# Side-chain swaps in a minibinder for a DUF192 domain-containing protein

The target was a DUF192 domain-containing protein.

Target sequence: MLKTLLLLLAVSFATGCVYDNNIIITGNGAAVTLNNKTIFAKVADSPDEWQKGLMYRESLAENSGMLFVFPEEAERSFWMKNTKIPLDAIFVSANLTVVNVRTMEPCYEDPCRNYESDGLAKYVLEVNKGVAEKNGIATGSKITIGWPQ

Starting binder sequence: MSFEELVEELYELAKEAREKKIEFKGEDEESIGEIYFDENGFLNIYYEDKEDKASIFPVLTLDDILEIQFFNVKDEEKIVKKAVEFLKKVLQ

The two are predicted to dock like this:
């Protein structure tokens, strides 16, 4: 559950289309640049998407992630319930400056730990554990976001 | 070849790459291509068209589901066709 509940409609992005039972196609994601690395992230910009996140995923490709987009800056609290892969959460202010990074571990049984932003964040980028450190991302780092059309 | 036919061909090529345990990492003037297995054994394919700055990320799960994510793609048929051509070259 989010600490701050906002009932604002986000800009809709294309949802996945199924061509048969075994192929799922998702529309464009965002390209997030972390210094020398580009992360191709699925955008989560609605309450249902925020709650689901990367739950139940067995893996996340090396250059893939999820970009959580909130309508306003606020303190953010994330958890890893039903999330099977270890992740970095990169909390990002509205001006695209990294607030802090949390390395998060899978949670298989309640209660699950909460991982907090150290200040106001408008975006949260979830990537594989270690990606932030590997690419020199820390508090104060600047990032860029290439938004999908 | 229709978009649906290209996507189905991509699926079959992804299954072939998994069966043959293909790994690849390469870059040329036009593209970047990577094929690898992640920690859970899913085959990951990455293809980027440098001219369009567009990319496609197919991931083949252990349950034979191909999940395809596009990034900055304006012409889905074009990028899928290029990914198919990439896989065909690697699989030769």
């Amino acid at each position: 559950m989010l600490k701050t509940l906002l009932l604002l409609l986000a800009v809709s992005f294309a949802t996945g289309c199924v061509y048969d039972n075994n192929i799922i196609i998702t529309g464009n994601g965002a390209a997030v640049t972390l210094n020398n690395k580009t992360i191709f992230a699925k955008v989560a910009d609605s309450p249902d998407e925020w709650q689901k996140g990367l739950m139940y995923r067995e893996s996340l490709a090396e250059n893939s992630g999820m970009l959580f987009v909130f309508p306003e800056e606020a303190e953010r609290s994330f958890w890893m319930k039903n999330t099977k892969i270890p992740l970095d959460a990169i909390f990002v202010s509205a001006n695209l400056t990294v607030v802090n990074v949390r390395t998060m571990e899978p949670c298989y049984e309640d209660p699950c730990r909460n991982y907090e932003s150290d200040g106001l964040a408008k975006y949260v980028l979830e990537v594989n554990k270690g990606v932030a450190e590997k690419n020199g991302i820390a508090t104060g780092s600047k990032i860029t976001i290439g938004w999908p059309q | 070849m229709s978009f649906e036919e290209l996507v189905e061909e991509l699926y079959e090529l992804a299954k072939e790459a998994r069966e043959k345990k293909i790994e690849f990492k390469g870059e040329d003037e036009e593209s970047i291509g990577e094929i690898y297995f992640d920690e859970n054994g899913f085959l990951n394919i990455y293809y980027e068209d440098k001219e369009d700055k567009a990319s496609i990320f197919p991931v083949l799960t252990l349950d034979d589901i191909l999940e395809i994510q596009f990034f900055n793609v304006k012409d889905e048929e074009k990028i899928v066709k290029k990914a198919v051509e990439f896989l065909k070259k690697v699989l030769q």

Binding was never measured; every structure and outcome below is a computed prediction.

## Candidate 1: D38N, E48P and F57V

With D38N, E48P and F57V in place, the binder was predicted to underperform the starting design, which served as the first template. The swaps lay in the binder's second, third and fourth strands, respectively. Neither sequence could be placed reliably on the target, so no contacts explained the difference. Proline lacks the amide hydrogen used in strand pairing and may have disturbed the sheet, but its effect was not isolated. The template stayed.

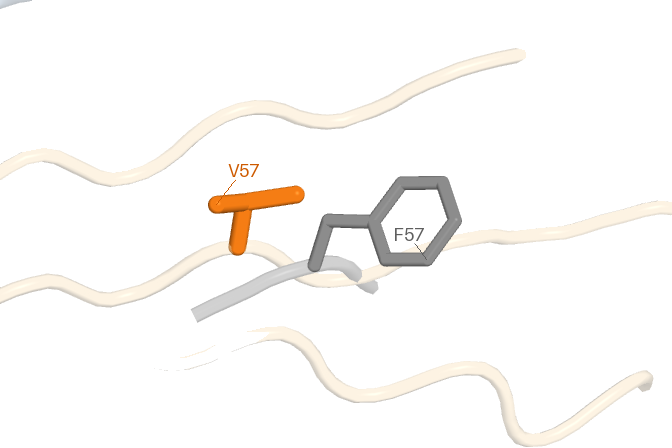
The F57V site, with the old binder laid onto the new pose and no target residue near enough to draw; close-ups show old side chains in gray, new ones in orange and target residues in blue. The close-ups each come from a single predicted structure, whose polar contacts are dashed; the text counts only contacts that most of the models share.

## Candidate 2: E67L and F70L

Predicted binding after E67L and F70L was worse than that of the template. Both swaps put leucine in the binder's fifth strand, one replacing a charge and the other an aromatic ring. The binder's position on the target remained uncertain, leaving no structural explanation, and neither swap was kept.

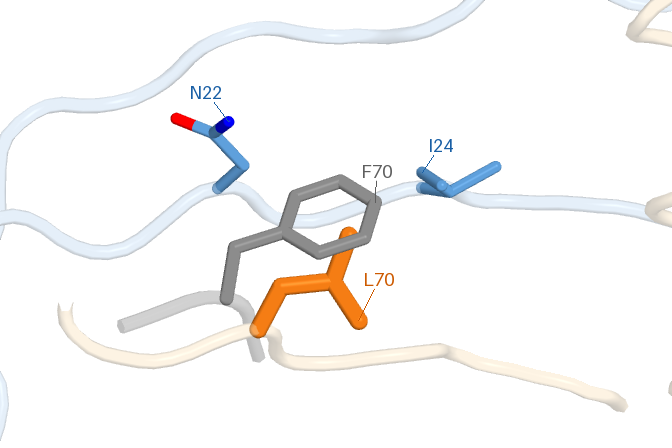
F70L beside target Asn22 and Ile24, with the old binder laid onto the new pose.

## Candidate 3: K53N, S55A and Q69E

The combined effect of K53N, S55A and Q69E on modelled target engagement was a large improvement. A well-defined pose emerged for the first time. On the binder's fourth strand, Asn53 hydrogen-bonded to target Thr38 and Ala55 rested against target Phe40. On the fifth, Glu69 lay along target Lys42 and formed a salt bridge with it.

Each pairing made chemical sense: an amide met a hydroxyl, a methyl group met an aromatic ring, and a carboxylate met a positive charge. The swaps arrived together, so none could claim the gain alone. All three entered the new template.

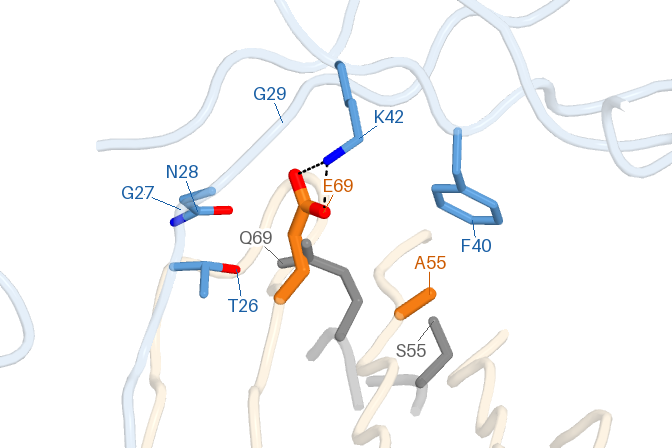
Q69E and S55A among target residues including Thr26, Gly27, Phe40 and Lys42.

## Candidate 4: V7L and D64G

Carrying V7L and D64G, the binder appeared in the model to outbind the template. In the binder's first helix, Val7 had nestled against target Ile23, whereas Leu7 only grazed Ile23 and Ile25. Binder position 64, on the fifth strand, brushed target Asn22 as either aspartate or glycine.

These contacts did not explain the gain. Better packing within the binder, or more backbone freedom at position 64, might have contributed. Both swaps were carried forward.

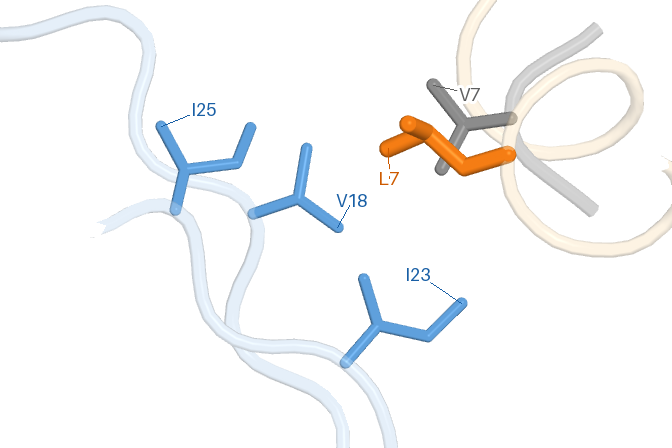
V7L near target Val18, Ile23 and Ile25.

## Candidate 5: Y11I and N72R

After Y11I and N72R, computed binding was far worse than the template's. Ile11, in the binder's first helix, met target Asn22 and Ile23 as the tyrosine had. In the loop after the fifth strand, Arg72 kept its backbone hydrogen bonds to target Asn28 and Gly29 and its contact with Ala31 and Gly146. However, it lost the bond that Asn72 had made to the backbone of target Trp147, as did binder Lys74.

New contacts from binder Leu7 to target Ile23 and from binder Glu69 to target Thr26 did not compensate. A short amide may have fitted this loop better than a long cation, although Y11I could also have been responsible. The template was unchanged.

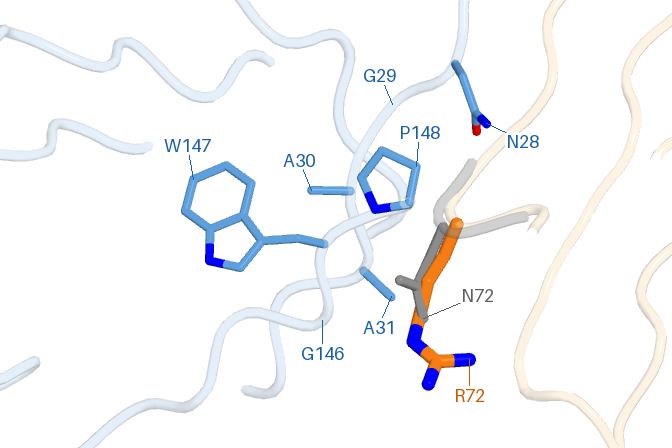
N72R with target residues including Asn28, Gly29, Ala31, Gly146 and Trp147.

## Candidate 6: F70W

F70W sharply reduced predicted engagement relative to the template. Like the phenylalanine, binder Trp70 lay against target Ile25 and Asn28 and paired through its backbone with Gly27 and Gly29. The changes came on either side: binder Ile68 gained contact with target Ile25, but Glu69 lost its contact with target Gly27, and Asn72 its bond to the target Trp147 backbone. The larger indole probably nudged the strand out of its best fit. Phe70 was retained.

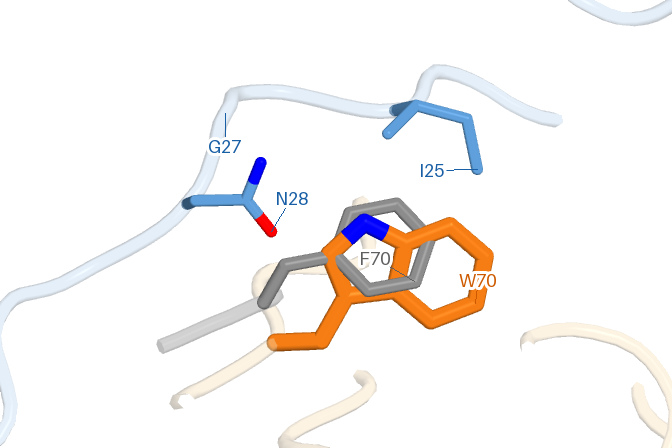
F70W beside target Ile25, Gly27 and Asn28.

## Candidate 7: E8S and F70L

With E8S and F70L in place, the binder was expected to roughly match the template. Ser8, in the first helix, removed a negative charge from the vicinity of target Asp20 and lightly touched Asn21 and Ile23. Leu70 preserved the phenylalanine's contacts and backbone bonds. Binder Leu7 and Ile68 settled against target Ile23 and Ile25, respectively, while binder Glu69 lost contact with target Gly27.

Position 70 thus seemed to accept a smaller hydrophobic group more readily than a larger one, though relief of repulsion at position 8 could have masked a cost. The template stayed.

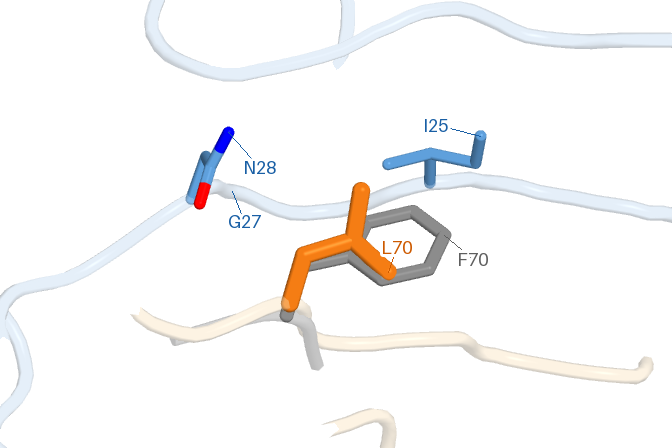
F70L beside target Ile25, Gly27 and Asn28.

## Candidate 8: E67D

Modelled binding after E67D fell far below that of the template. Binder Glu67, on the fifth strand, had only skimmed target Ile24 and Thr26. The shorter Asp67 hydrogen-bonded to Thr26, but binder Glu69 lost its contact with target Gly27.

That exchange hardly accounted for so large a drop. Aspartate is a poorer strand former than glutamate and may have strained the segment that paired with the target. The swap was dropped.

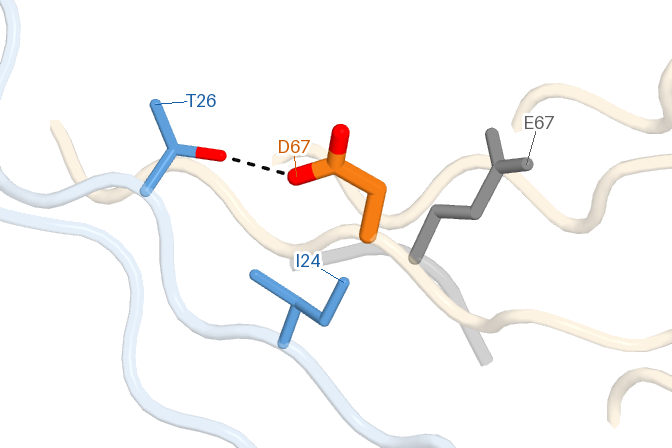
E67D next to target Ile24 and Thr26.

## Candidate 9: E69R

The effect of E69R on computed engagement was a steep decline. Binder Glu69 had lain against target Gly27 and Lys42, forming a salt bridge with the lysine. With arginine there, the model no longer found a dependable pose. The reversal replaced an attraction with a likely repulsion, and because it came alone, it strongly suggested that this site favored an acid. Glu69 remained.

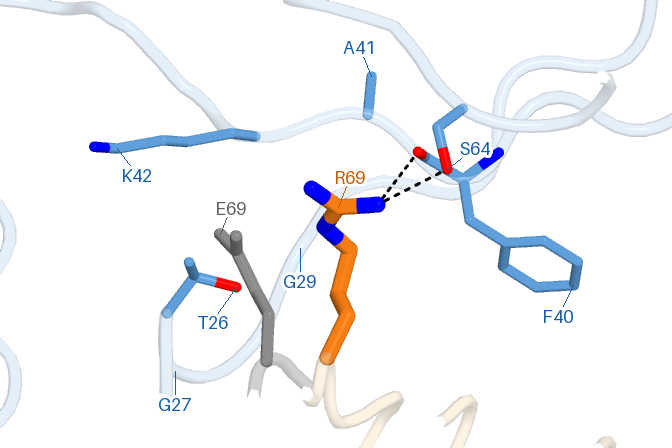
E69R among target residues including Thr26, Gly27, Phe40 and Lys42.

## Candidate 10: E48R and L66Y

Bearing E48R and L66Y, the binder was predicted to underperform the template by a wide margin. Binder Glu48, on the third strand, had rested on target Phe40, and Leu66, on the fifth, had made backbone hydrogen bonds with target Asn22 and Ile24. The candidate had no reliable pose. Tyrosine offers the same backbone groups as leucine, so its bulk or the reversed charge at position 48 may have been at fault. Neither swap was adopted.

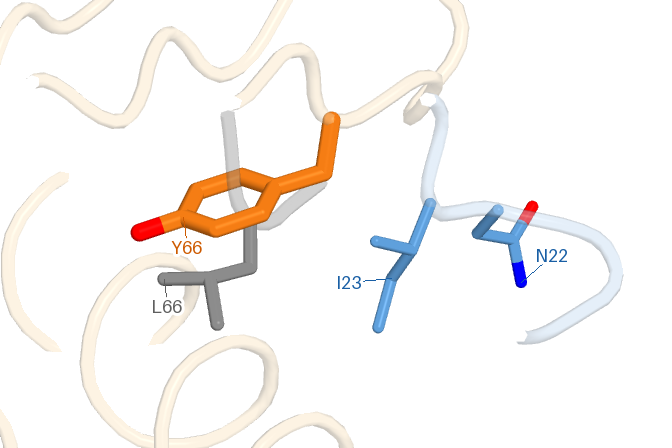
L66Y near target Asn22 and Ile23.

## Candidate 11: E69R, V73L and K74R

Predicted binding after E69R, V73L and K74R was much worse than the template's, and the pose again became uncertain. In the template, binder Glu69 had paired with target Lys42, while loop residues Val73 and Lys74 had bonded to target Asn28 and the Trp147 backbone, respectively. E69R alone had already caused such a collapse, so the conservative loop swaps could not be judged, except that they failed to rescue it. The template stood.

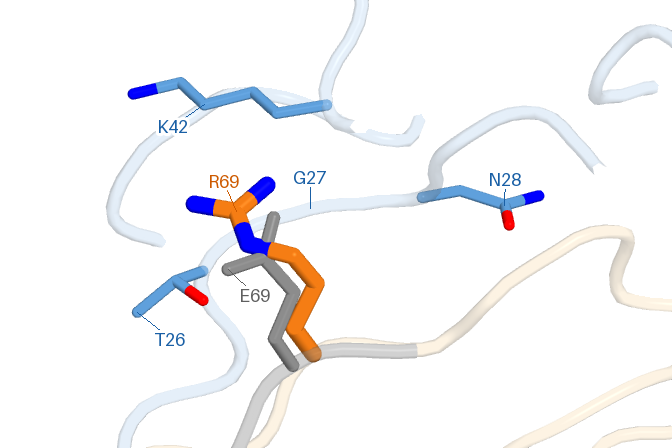
E69R with target Thr26, Gly27, Asn28 and Lys42.

## Candidate 12: E8Q and E48K

Together, E8Q and E48K greatly lowered modelled engagement. Binder Gln8 removed the like-charge pairing with target Asp20 and only grazed Asp20 and Ile23. Binder Lys48 still lay on target Phe40, and Ile68 gained contact with target Ile25.

Nothing in these contacts explained the loss. Since neutralizing position 8 had been tolerated in candidate 7, the positive charge at position 48 was the likelier cause, though this was not tested separately. Both glutamates were kept.

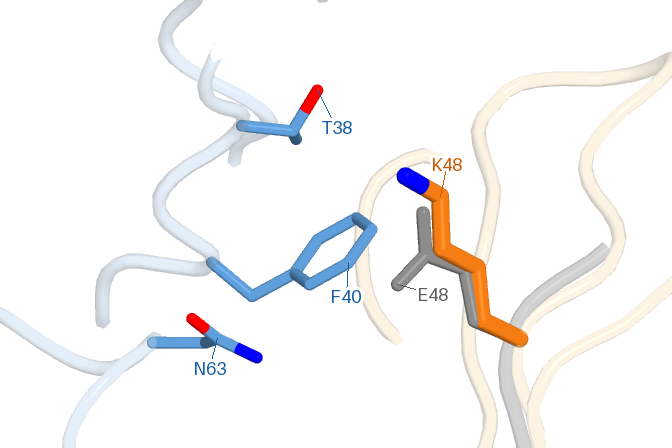
E48K near target Thr38, Phe40 and Asn63.

## Candidate 13: Y46W

With Y46W in place, the binder appeared to outbind the template in the prediction. Both tyrosine and tryptophan at this third-strand position packed against target Phe40, and no new partner appeared. The broader indole presumably covered the phenyl ring more fully, burying more nonpolar surface. The gain belonged to this single swap, and Trp46 joined the template.

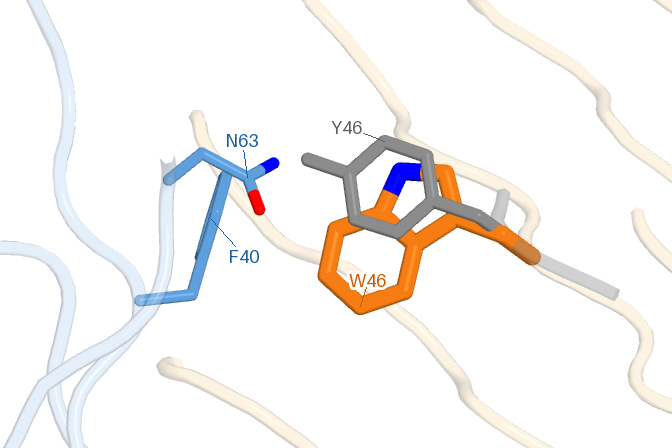
Y46W beside target Phe40 and Asn63.

## Candidate 14: E48D and A54G

Computed binding after E48D and A54G was far poorer than that of the template. Binder Asp48 still met target Phe40, and Gly54, on the fourth strand, brushed that ring as alanine had. Binder Phe71 gained contact with target Lys42.

The contacts left the decline unexplained. Both new residues form strands less readily than those they replaced, so the sheet facing target Phe40 may have become less stable. Neither was kept.

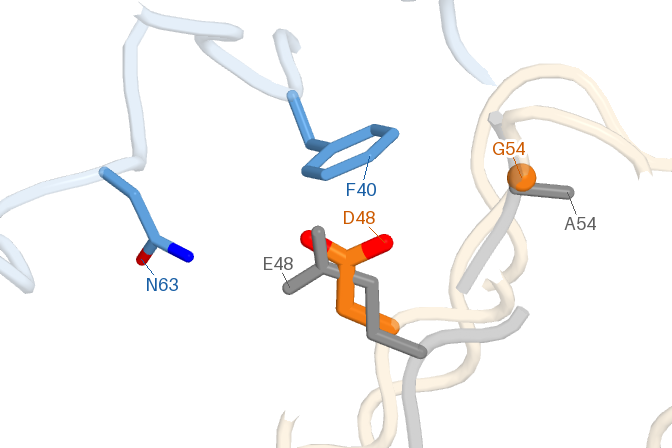
E48D and A54G near target Phe40 and Asn63.

## Candidate 15: I65L and V73W

I65L and V73W brought a large fall in predicted engagement. Binder Leu65 contacted target Asn22 and Ile24 as isoleucine had. In the loop, Trp73 leaned on target Asn28 but lost the backbone hydrogen bond that Val73 had made to it. Binder Glu48 gained a bond to target Asn63, and Glu67 moved against target Thr26.

The bulky ring may have displaced the loop, or the fifth strand may have missed its β-branched isoleucine. The template was retained.

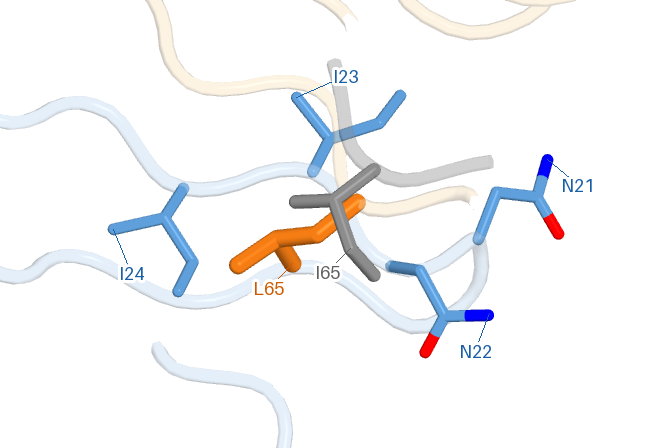
I65L alongside target Asn21, Asn22, Ile23 and Ile24.

## Candidate 16: Y11L, F71I and E76K

With Y11L, F71I and E76K, the binder was expected to fall well short of the template. Binder Leu11 kept contact with target Ile23 but lost Asn22. On the fifth strand, Phe71 had touched target Gly29, Phe40 and Ala41, whereas Ile71 exchanged Ala41 for Ala30. Position 76, in the second helix, only skimmed target Asn28 with either charge.

Binder Lys74 also lost its bond to the target Trp147 backbone, and binder Glu39 came up against the like-charged target Glu58. Losing the aromatic rings may have shifted the binder, but no single swap could be blamed. All were discarded.

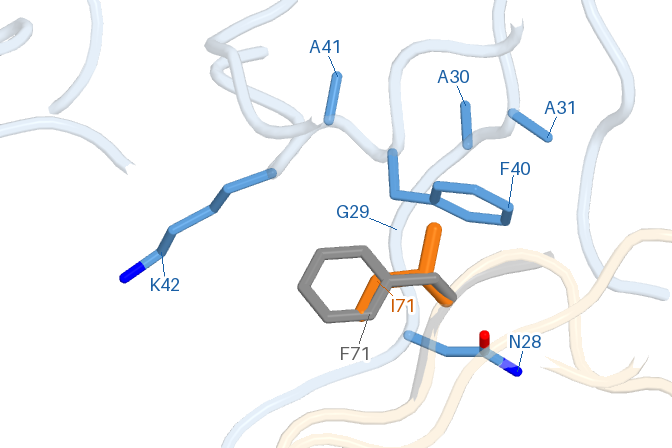
F71I among target residues including Gly29, Ala30, Phe40 and Ala41.

## Candidate 17: E67L

Modelled binding after E67L was worse than the template's, although the drop was smaller than E67D had produced. Binder Leu67 packed against target Ile24 and Thr26, which glutamate had only brushed. Both replacements had therefore added contact and still ranked lower, which the contacts did not explain. Glutamate may have combined acceptable strand geometry with a polar tip suited to a partly exposed site. It was kept.

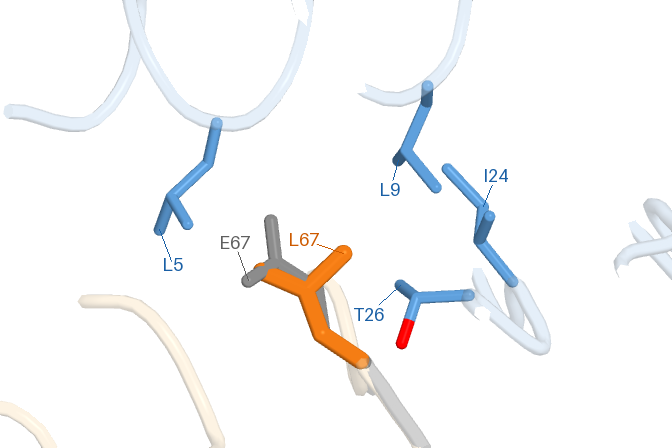
E67L with target Leu5, Leu9, Ile24 and Thr26.

## Candidate 18: W46N and V73Y

The effect of W46N and V73Y on predicted engagement was a severe reduction. Binder Asn46 made no lasting target contact where tryptophan had covered Phe40. Tyr73 only grazed target Asn28 and Gln149, losing the backbone bond to Asn28, and binder Lys74 lost its bond to the target Trp147 backbone.

New contacts from binder Glu48, Phe57 and Glu67 to target Asn63, Phe40 and Thr26, respectively, did not make up for this. Either swap could have been costly, and the template stayed.

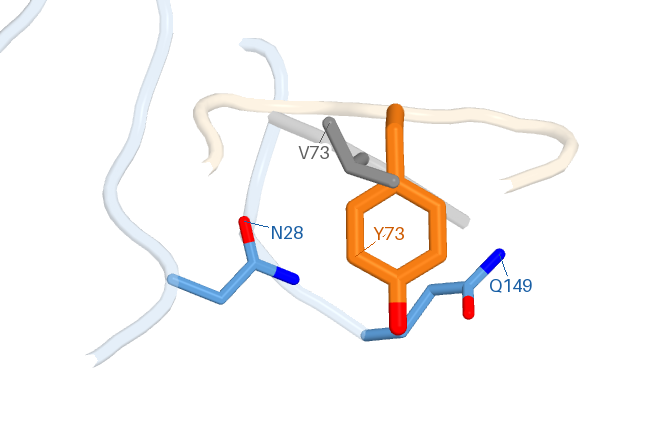
V73Y near target Asn28 and Gln149.

## What the target asked of a binder

Candidate 13 was the best overall, carrying V7L, Y46W, K53N, S55A, D64G and Q69E. It had a confidently modelled interface and was predicted to bind far better than the starting design.

Final binder sequence: MSFEELLEELYELAKEAREKKIEFKGEDEESIGEIYFDENGFLNIWYEDKEDNAAIFPVLTLDGILEIEFFNVKDEEKIVKKAVEFLKKVLQ

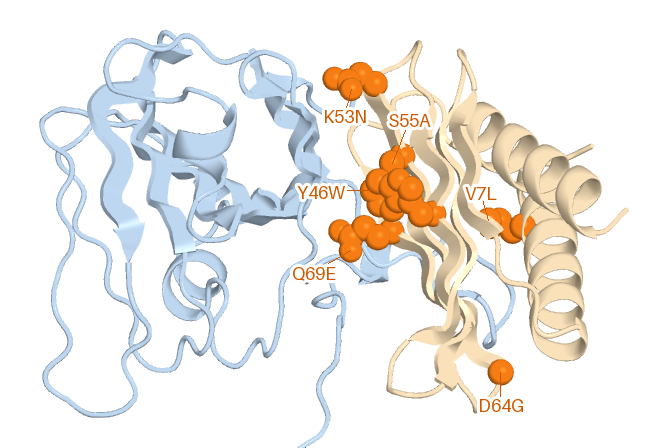
The final complex, with the target in pale blue, the binder in pale orange and side chains that differ from the start as orange spheres.

The predictions favored a binder whose fifth strand and following loop paired with target Asn22 through Gly29, using the backbones of Leu66, Ile68, Phe70 and Asn72. Binder Asn72 and Lys74 also bonded to the target Trp147 backbone. Alongside, Phe3, Tyr11 and Ile65 of the binder covered target Ile25, Ile23 and Ile24, respectively.

Among side chains, the clearest predicted preferences were for an acid at binder position 69, facing target Lys42, and a broad aromatic at 46, facing target Phe40. Binder Glu48, Ala55 and Phe71 completed the packing around that ring, and Asn53 supplied a polar partner for target Thr38. Position 70 favored a hydrophobic group no larger than phenylalanine, and position 67 favored glutamate.

The predictions argued against arginine at binder position 69, tryptophan at 70, and aspartate or leucine at 67. Less certainly, because those swaps never came alone, they also disfavored a positive charge at 48, arginine at 72 and bulky aromatics at 73.